User: The target is a histidine phosphatase family protein from Balneolaceae.

Target sequence: MKKIRLFIARHGQTDYNRRGLLQGRGIDAPLDETGFRQADLLSTYLSGYDTDGLYSSSLVRTWQTAEPLRKAKKMDIVREKDLDEMHFGEFEGKPYLDAARELDNIQKFWKRGDLDVPVPGGESPRQVFDRANAAFHDIVRKFSGTSLVMILHGRLIRILVSEWLGMGLKNMHKIEHQNAGINQLVYDGSFKAVYLNKTDHLVS

Starting minibinder: VSLADDYDVDELSPEELEEMRILIEGFLRLVEDGFDFDVDAFSEEVRRLIRELRRLYDDGPRRNVHEMIRVFRRFYKLQMQ

This is the structural model for those sequences.
């Protein structure tokens, strides 16, 4: 089994992040000024490593975050729709403050293991894991290199990493995340974390 | 009771106070669990209000419910500007 060094980073900041608005699969918001600076800092760190594949979701905030690295490495970004963020259904675009009770209640179901309960009009953690994990394995099956970079989303990363590391999906809330935070894993048929949510590259 | 509305917190019914307390408690859990937002993306003023809200909650959410609601409304108004 060939070992793959896997960098998975969350996209940079958007205006939705700054304003505390829910931003799932249904929102295609671009990076804000801070987000573009974070993308440059991310590229500076990752440029110290070989990059054999560069992936994003279909959402603009992810491939905008990948763009400085794409330029530095003179390669393409492969956009994958099945790596899009969770769809937050009826809550897309709403302030967290306005939906806090409903979101807390949904998360209580997930924390107790009811992982097929969807956000109303949206997706469940199980649905997201199934599509994203299948997309990852399809990428790896076709991938001939040893160093892979993926620029993805906060909830998606928590869903994948919690399951891949054997914590279980019900514990996804224990996975920390920040805009442009980096996770490094090794994949050789199973996953091993090198570090999670590295953010020291974002401090000048 | 709407966070955007002008109302006198001291005139809220016991039922309205309990509803607001539950809403604030849920919000604080979302902050603790990082429900797909990063508090560091907020302004320093908003972050201070969240810390004050946490302090009031930890000290006694029922005895501090009126002040918690006032802090939460200030936070809401700043965030929605």

Reply: All structures and binding outcomes here are computed predictions, not measurements.

User: Round one is F75I, where binder Phe75 in helix 3 rests against target Leu97. Is predicted binding weaker or stronger?

Reply: Much stronger in the prediction, so this becomes the working design. Ile75 still meets Leu97, and binder Leu3 now joins it. The smaller side chain may let the binder close more snugly around that leucine.

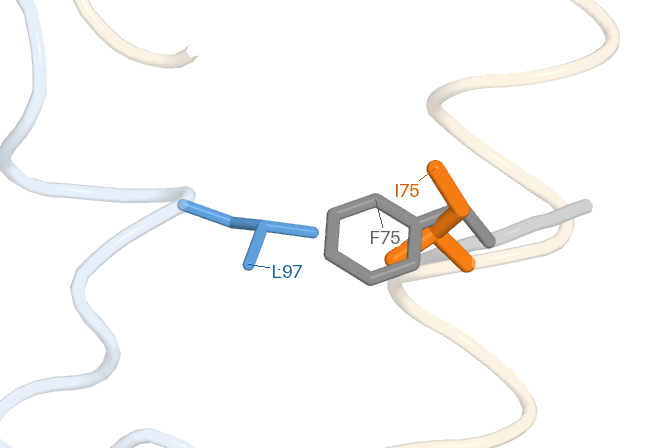
F75I beside target Leu97, with the old side chain gray, the new one orange and the target blue. Throughout, dashed lines are the polar contacts of just the one model drawn; the description keeps to bonds found in a majority of the models.

User: Binder Gln79 touches target Arg19 and hydrogen-bonds to its backbone. Does Q79H sacrifice predicted binding strength?

Reply: Yes, modelled strength falls, so Gln79 stays. Histidine keeps those interactions, while binder Tyr76 loses touch with target Asp98. The local contacts don't explain the drop.

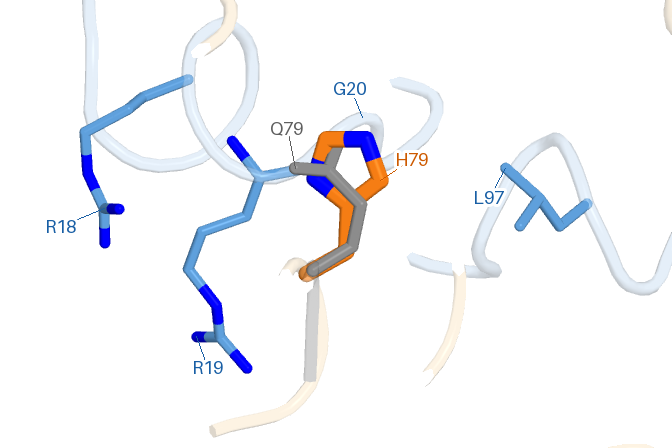
Q79H with target Arg18, Arg19, Gly20 and Leu97.

User: Ala41, in the binder's loop, sits against target Gln13 and Asn17. Is predicted binding preserved, improved or reduced following A41R?

Reply: Greatly reduced in the model, so alanine remains. Arginine adds hydrogen bonds to target Asn17 and Asn179, but binder Asp36 and Asp38 lose their links to target Arg10. Its bulk probably displaces the loop.

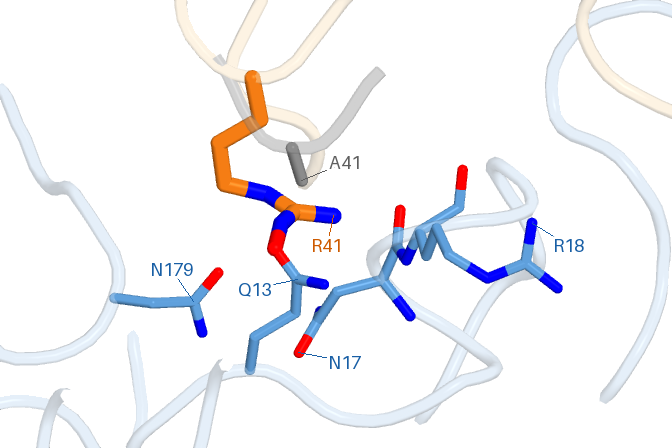
A41R with target Gln13, Asn17, Arg18 and Asn179.

User: Binder Arg29, in helix 1, forms a salt bridge with target Asp104. Is the R29K variant expected to bind more tightly than the working design?

Reply: No, predicted binding is weaker, and Arg29 stays. Lysine touches Asp104 without the bridge and remains near the target's positive Lys108. Arginine's longer reach may secure an attraction that offsets this repulsion.

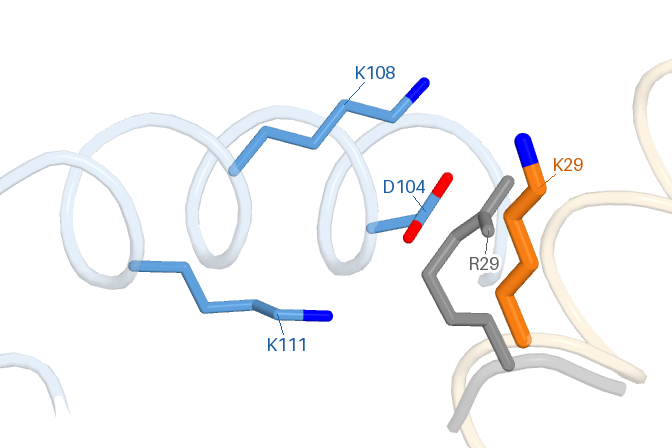
R29K with target Asp104, Lys108 and Lys111.

User: In the binder's loop, Phe35 nestles among target Leu22, Phe88, Tyr96, Leu103, Gln107 and Trp110, while Phe42 meets target Arg18 and Gly20. With F35Y and F42W, do we lose predicted affinity?

Reply: Yes, computed affinity falls, and neither is kept. Trp42 retains its neighbors and hydrogen-bonds to target Asn17, but Tyr35 loses Leu22, Phe88 and Trp110. A hydroxyl may suit that greasy pocket poorly, though either substitution could be responsible.

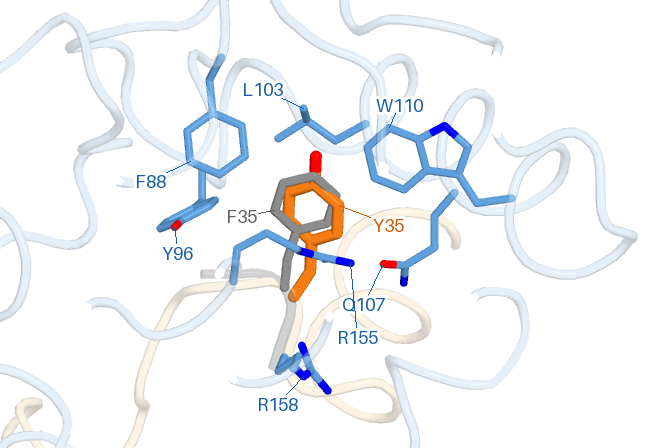
F35Y with target residues including Phe88, Tyr96, Leu103 and Trp110.

User: Binder Phe27 in helix 1 touches target Leu97, and binder Phe37 in the loop touches target Tyr96. Is modelled binding weaker or stronger with F27Y and F37I?

Reply: Stronger, by prediction, and both enter the working design. Tyr27 spreads across target Tyr96, Leu97 and Ala100, while Ile37 stays on Tyr96. Binder Asp36 gains a salt bridge to target Arg155, although binder Asp33 loses contacts. Broader packing and the new bridge plausibly help, but neither substitution can take sole credit.

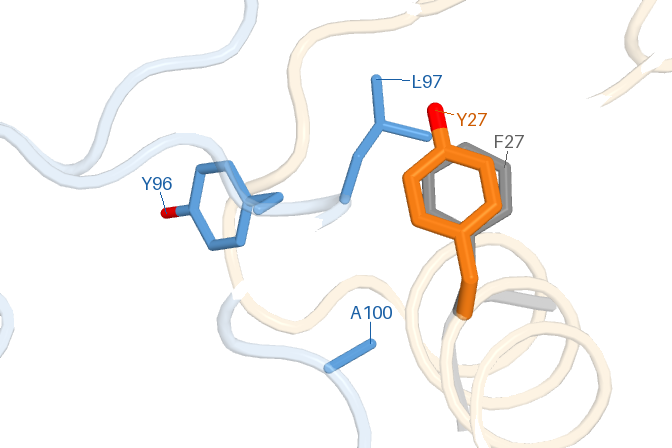
F27Y with target Tyr96, Leu97 and Ala100.

User: Binder Met80, late in helix 3, lies against target Leu21 and Pro95, its backbone bonded to target Arg19. Does M80D sacrifice predicted strength?

Reply: No, modelled strength is about the same, and Met80 stays. Aspartate only grazes Arg19, suggesting that methionine's contacts contribute little.

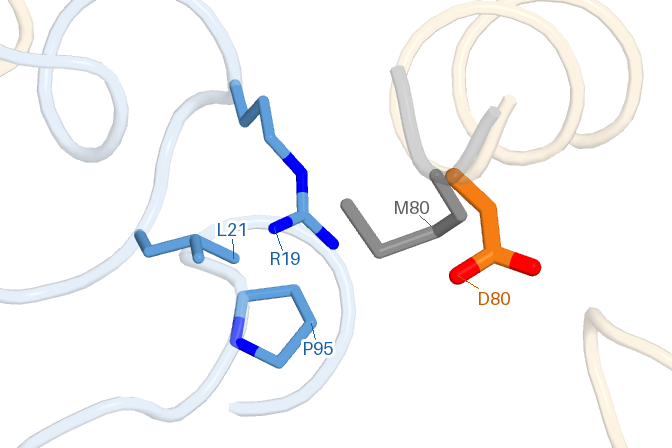
M80D with target Arg19, Leu21 and Pro95.

User: Binder Ile37 and Ile75 contact target Tyr96 and Leu97, respectively. Following I37A and I75V, is computed binding preserved, improved or reduced?

Reply: Sharply reduced in the prediction, so both isoleucines remain. The smaller residues reach the same partners, but binder Asp36 loses its bonds to target Arg158 and His177. Trimming probably buries less hydrophobic surface and loosens the loop, though each substitution's share is unknown.

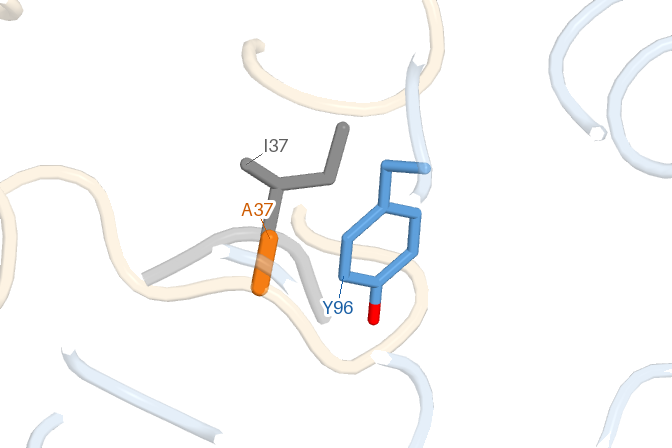
I37A beside target Tyr96.

User: Binder Tyr27 covers target Tyr96, Leu97 and Ala100. Is Y27V predicted to bind more tightly?

Reply: No, modelled binding is weaker, so Tyr27 is retained. Valine touches the same residues, but binder Leu3 leaves Leu97 and binder Phe35 leaves Tyr96. The large ring may support the packing around it.

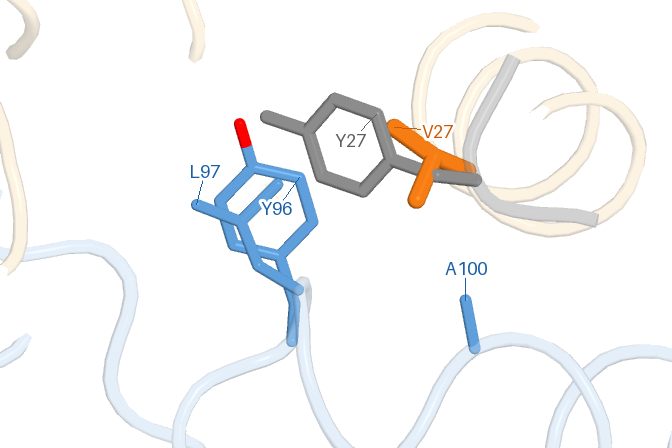
Y27V with target Tyr96, Leu97 and Ala100.

User: Binder Phe72, in helix 3, leans on target Leu97. If we make F72Y, do we lose predicted affinity?

Reply: No, we are predicted to gain it, and Tyr72 joins the working design. The ring stays on Leu97 and its hydroxyl hydrogen-bonds to that residue's backbone, while binder Leu3 reaches target Asp98. Adding a polar anchor without giving up packing likely explains the gain.

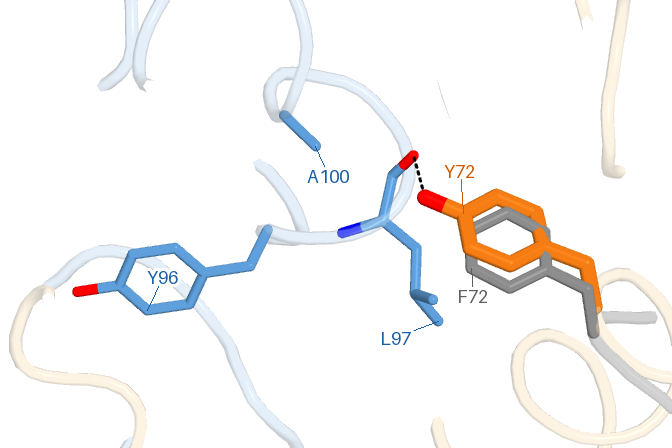
F72Y with target Tyr96, Leu97 and Ala100.

User: Binder Gln79 now meets target Arg19 through packing and its own backbone hydrogen bond. Weaker or stronger in the model: the binder with Q79L?

Reply: Neither, as predicted binding hardly moves, and Gln79 stays. Leucine keeps both interactions, so the amide seems dispensable. Histidine's earlier penalty may reflect its ring shape.

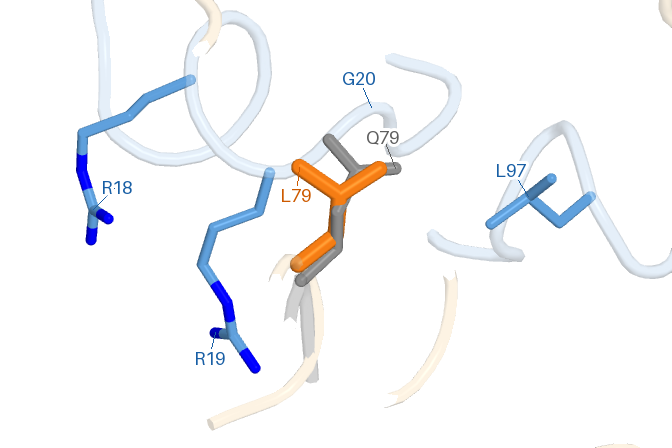
Q79L with target Arg18, Arg19, Gly20 and Leu97.

User: Binder Ile37 rests on target Tyr96. Does I37Y sacrifice computed strength?

Reply: Yes, predicted strength drops, so isoleucine is kept. Tyrosine only brushes target Tyr96 and His177, and binder Asp36 loses its hold on target Arg158 and His177. A medium-sized hydrophobic residue may seat this loop best.

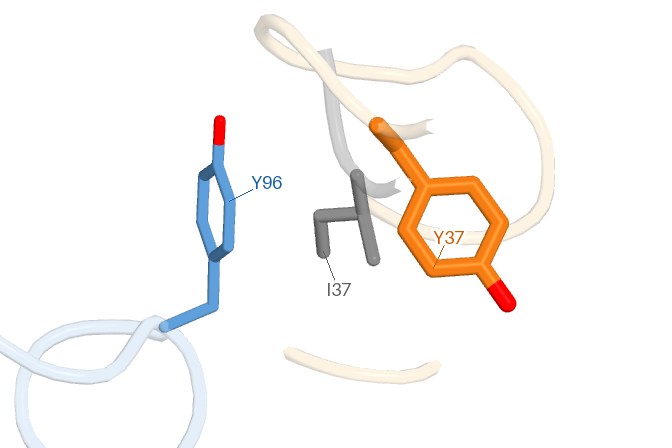
I37Y beside target Tyr96.

User: Binder Ala4 has no consistent target contact, and Asp40 in the binder's loop just skims target Gln178. Is predicted binding preserved, improved or reduced following A4S and D40N?

Reply: Preserved in the model, and neither is adopted. Ser4 likewise finds no steady partner. Asn40 hydrogen-bonds to Gln178, but binder Asp36 loses bonds to target Tyr96 and His177, so gains and losses may cancel.

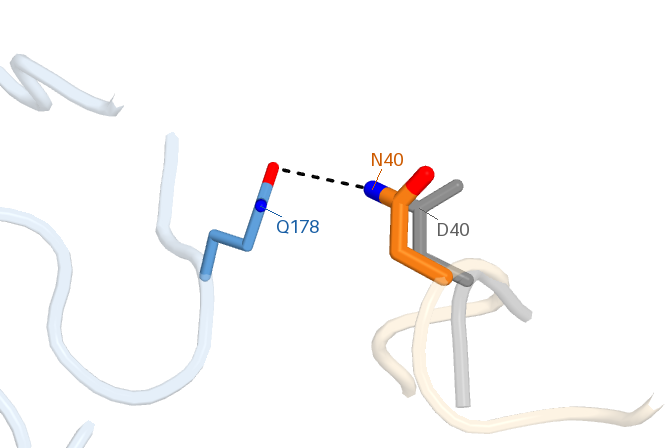
D40N beside target Gln178.

User: Binder Leu30, in helix 1, contacts target Ala100, Leu103 and Asp104. Binder Asp36 pairs with target Arg155 and Arg158 and bonds to Tyr96 and His177. Do L30Q and D36E give tighter predicted binding?

Reply: No, it is computed to be weaker, and both are dropped. Glu36 keeps the same partners, whereas Gln30 hydrogen-bonds to Asp104 but leaves Ala100 and Leu103. Lost hydrophobic packing is a plausible cause, although the longer acid could also matter.

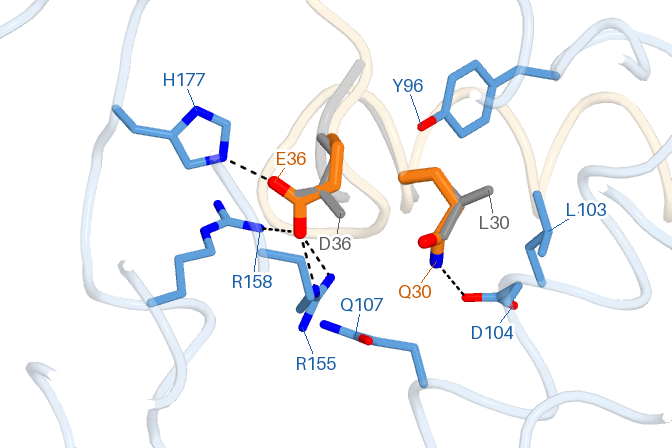
D36E and L30Q with target residues including Leu103, Asp104, Arg155 and Arg158.

User: Binder Gly34, in the loop, bonds through its backbone to target Arg158, while binder His66 in helix 3 has no lasting target contact. With G34N and H66R, do we lose modelled affinity?

Reply: No, predicted affinity is kept, and the working design is unchanged. Asn34 retains that bond and adds one to the backbone of target Ile175, while Arg66 remains unengaged. Binder Asp36 loses its hydrogen bond to target His177, perhaps offsetting the addition.

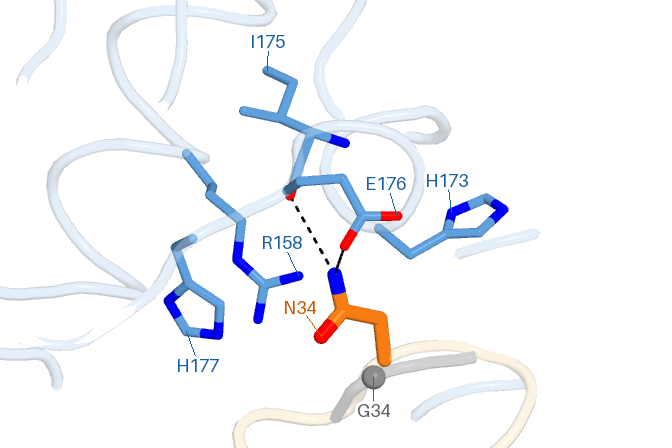
G34N with target Arg158, His173, Ile175, Glu176 and His177.

User: Binder Arg29 bridges to target Asp104 and touches Lys108, while binder Ile37 meets target Tyr96. Is predicted binding weaker or stronger with R29G and I37K?

Reply: Far weaker in the prediction, so neither is carried forward. Gly29 loses the bridge, and Lys37 leaves Tyr96, its backbone bonding to target Arg10. The binder shifts, with its Tyr27 losing target Ala100 and its Phe35 losing target Trp110. Glycine may destabilize the helix, and lysine may be unwelcome near the target's arginines, but their effects cannot be separated.

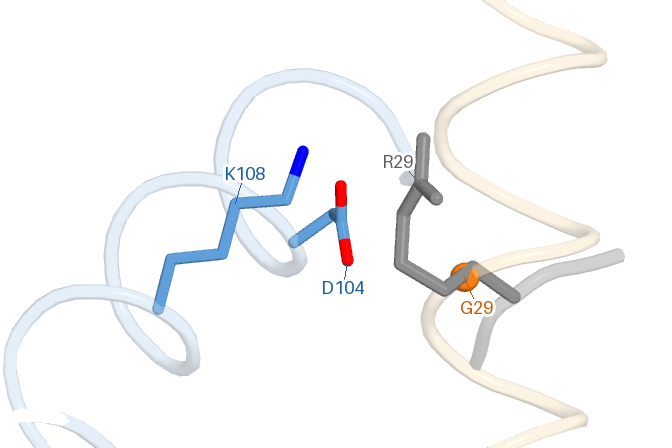
R29G with target Asp104 and Lys108.

User: Which design ranks best overall?

Reply: The one carrying F27Y, F37I, F72Y and F75I. It is predicted to bind far better than the start, with a confidently modelled interface.

Its sequence: VSLADDYDVDELSPEELEEMRILIEGYLRLVEDGFDIDVDAFSEEVRRLIRELRRLYDDGPRRNVHEMIRVYRRIYKLQMQ

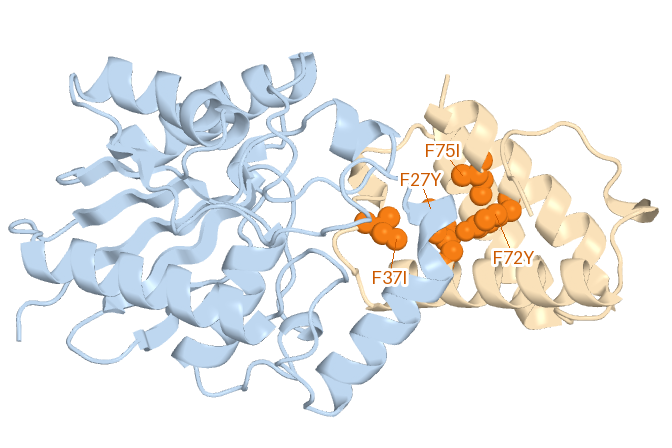
The whole final complex, with the target pale blue, the binder pale orange and side chains that differ from the start as orange spheres.

User: What does this target want from a binder?

Reply: The predictions favor close hydrophobic packing around target Tyr96 and Leu97. On the binder, that means an aromatic ring at 27, isoleucines at 37 and 75, and a tyrosine at 72 that can reach the target's backbone. They also favor keeping binder Phe35 against target Phe88 and Trp110, and binder Leu30 against target Ala100 and Leu103, though that evidence comes from paired substitutions.

Around this core, the favored design matches charges: binder Arg29 with target Asp104, binder Asp36 with target Arg155 and Arg158, and binder Asp38 with target Arg10. Binder positions 4, 34, 40, 66 and 80 appear more forgiving.

In the binder, the predictions argue against a bulky arginine at 41, lysine at 29, valine at 27, tyrosine at 37, histidine at 79, or shrinking 37 and 75 together. Added hydrogen bonds seem most useful when the existing packing and salt bridges survive.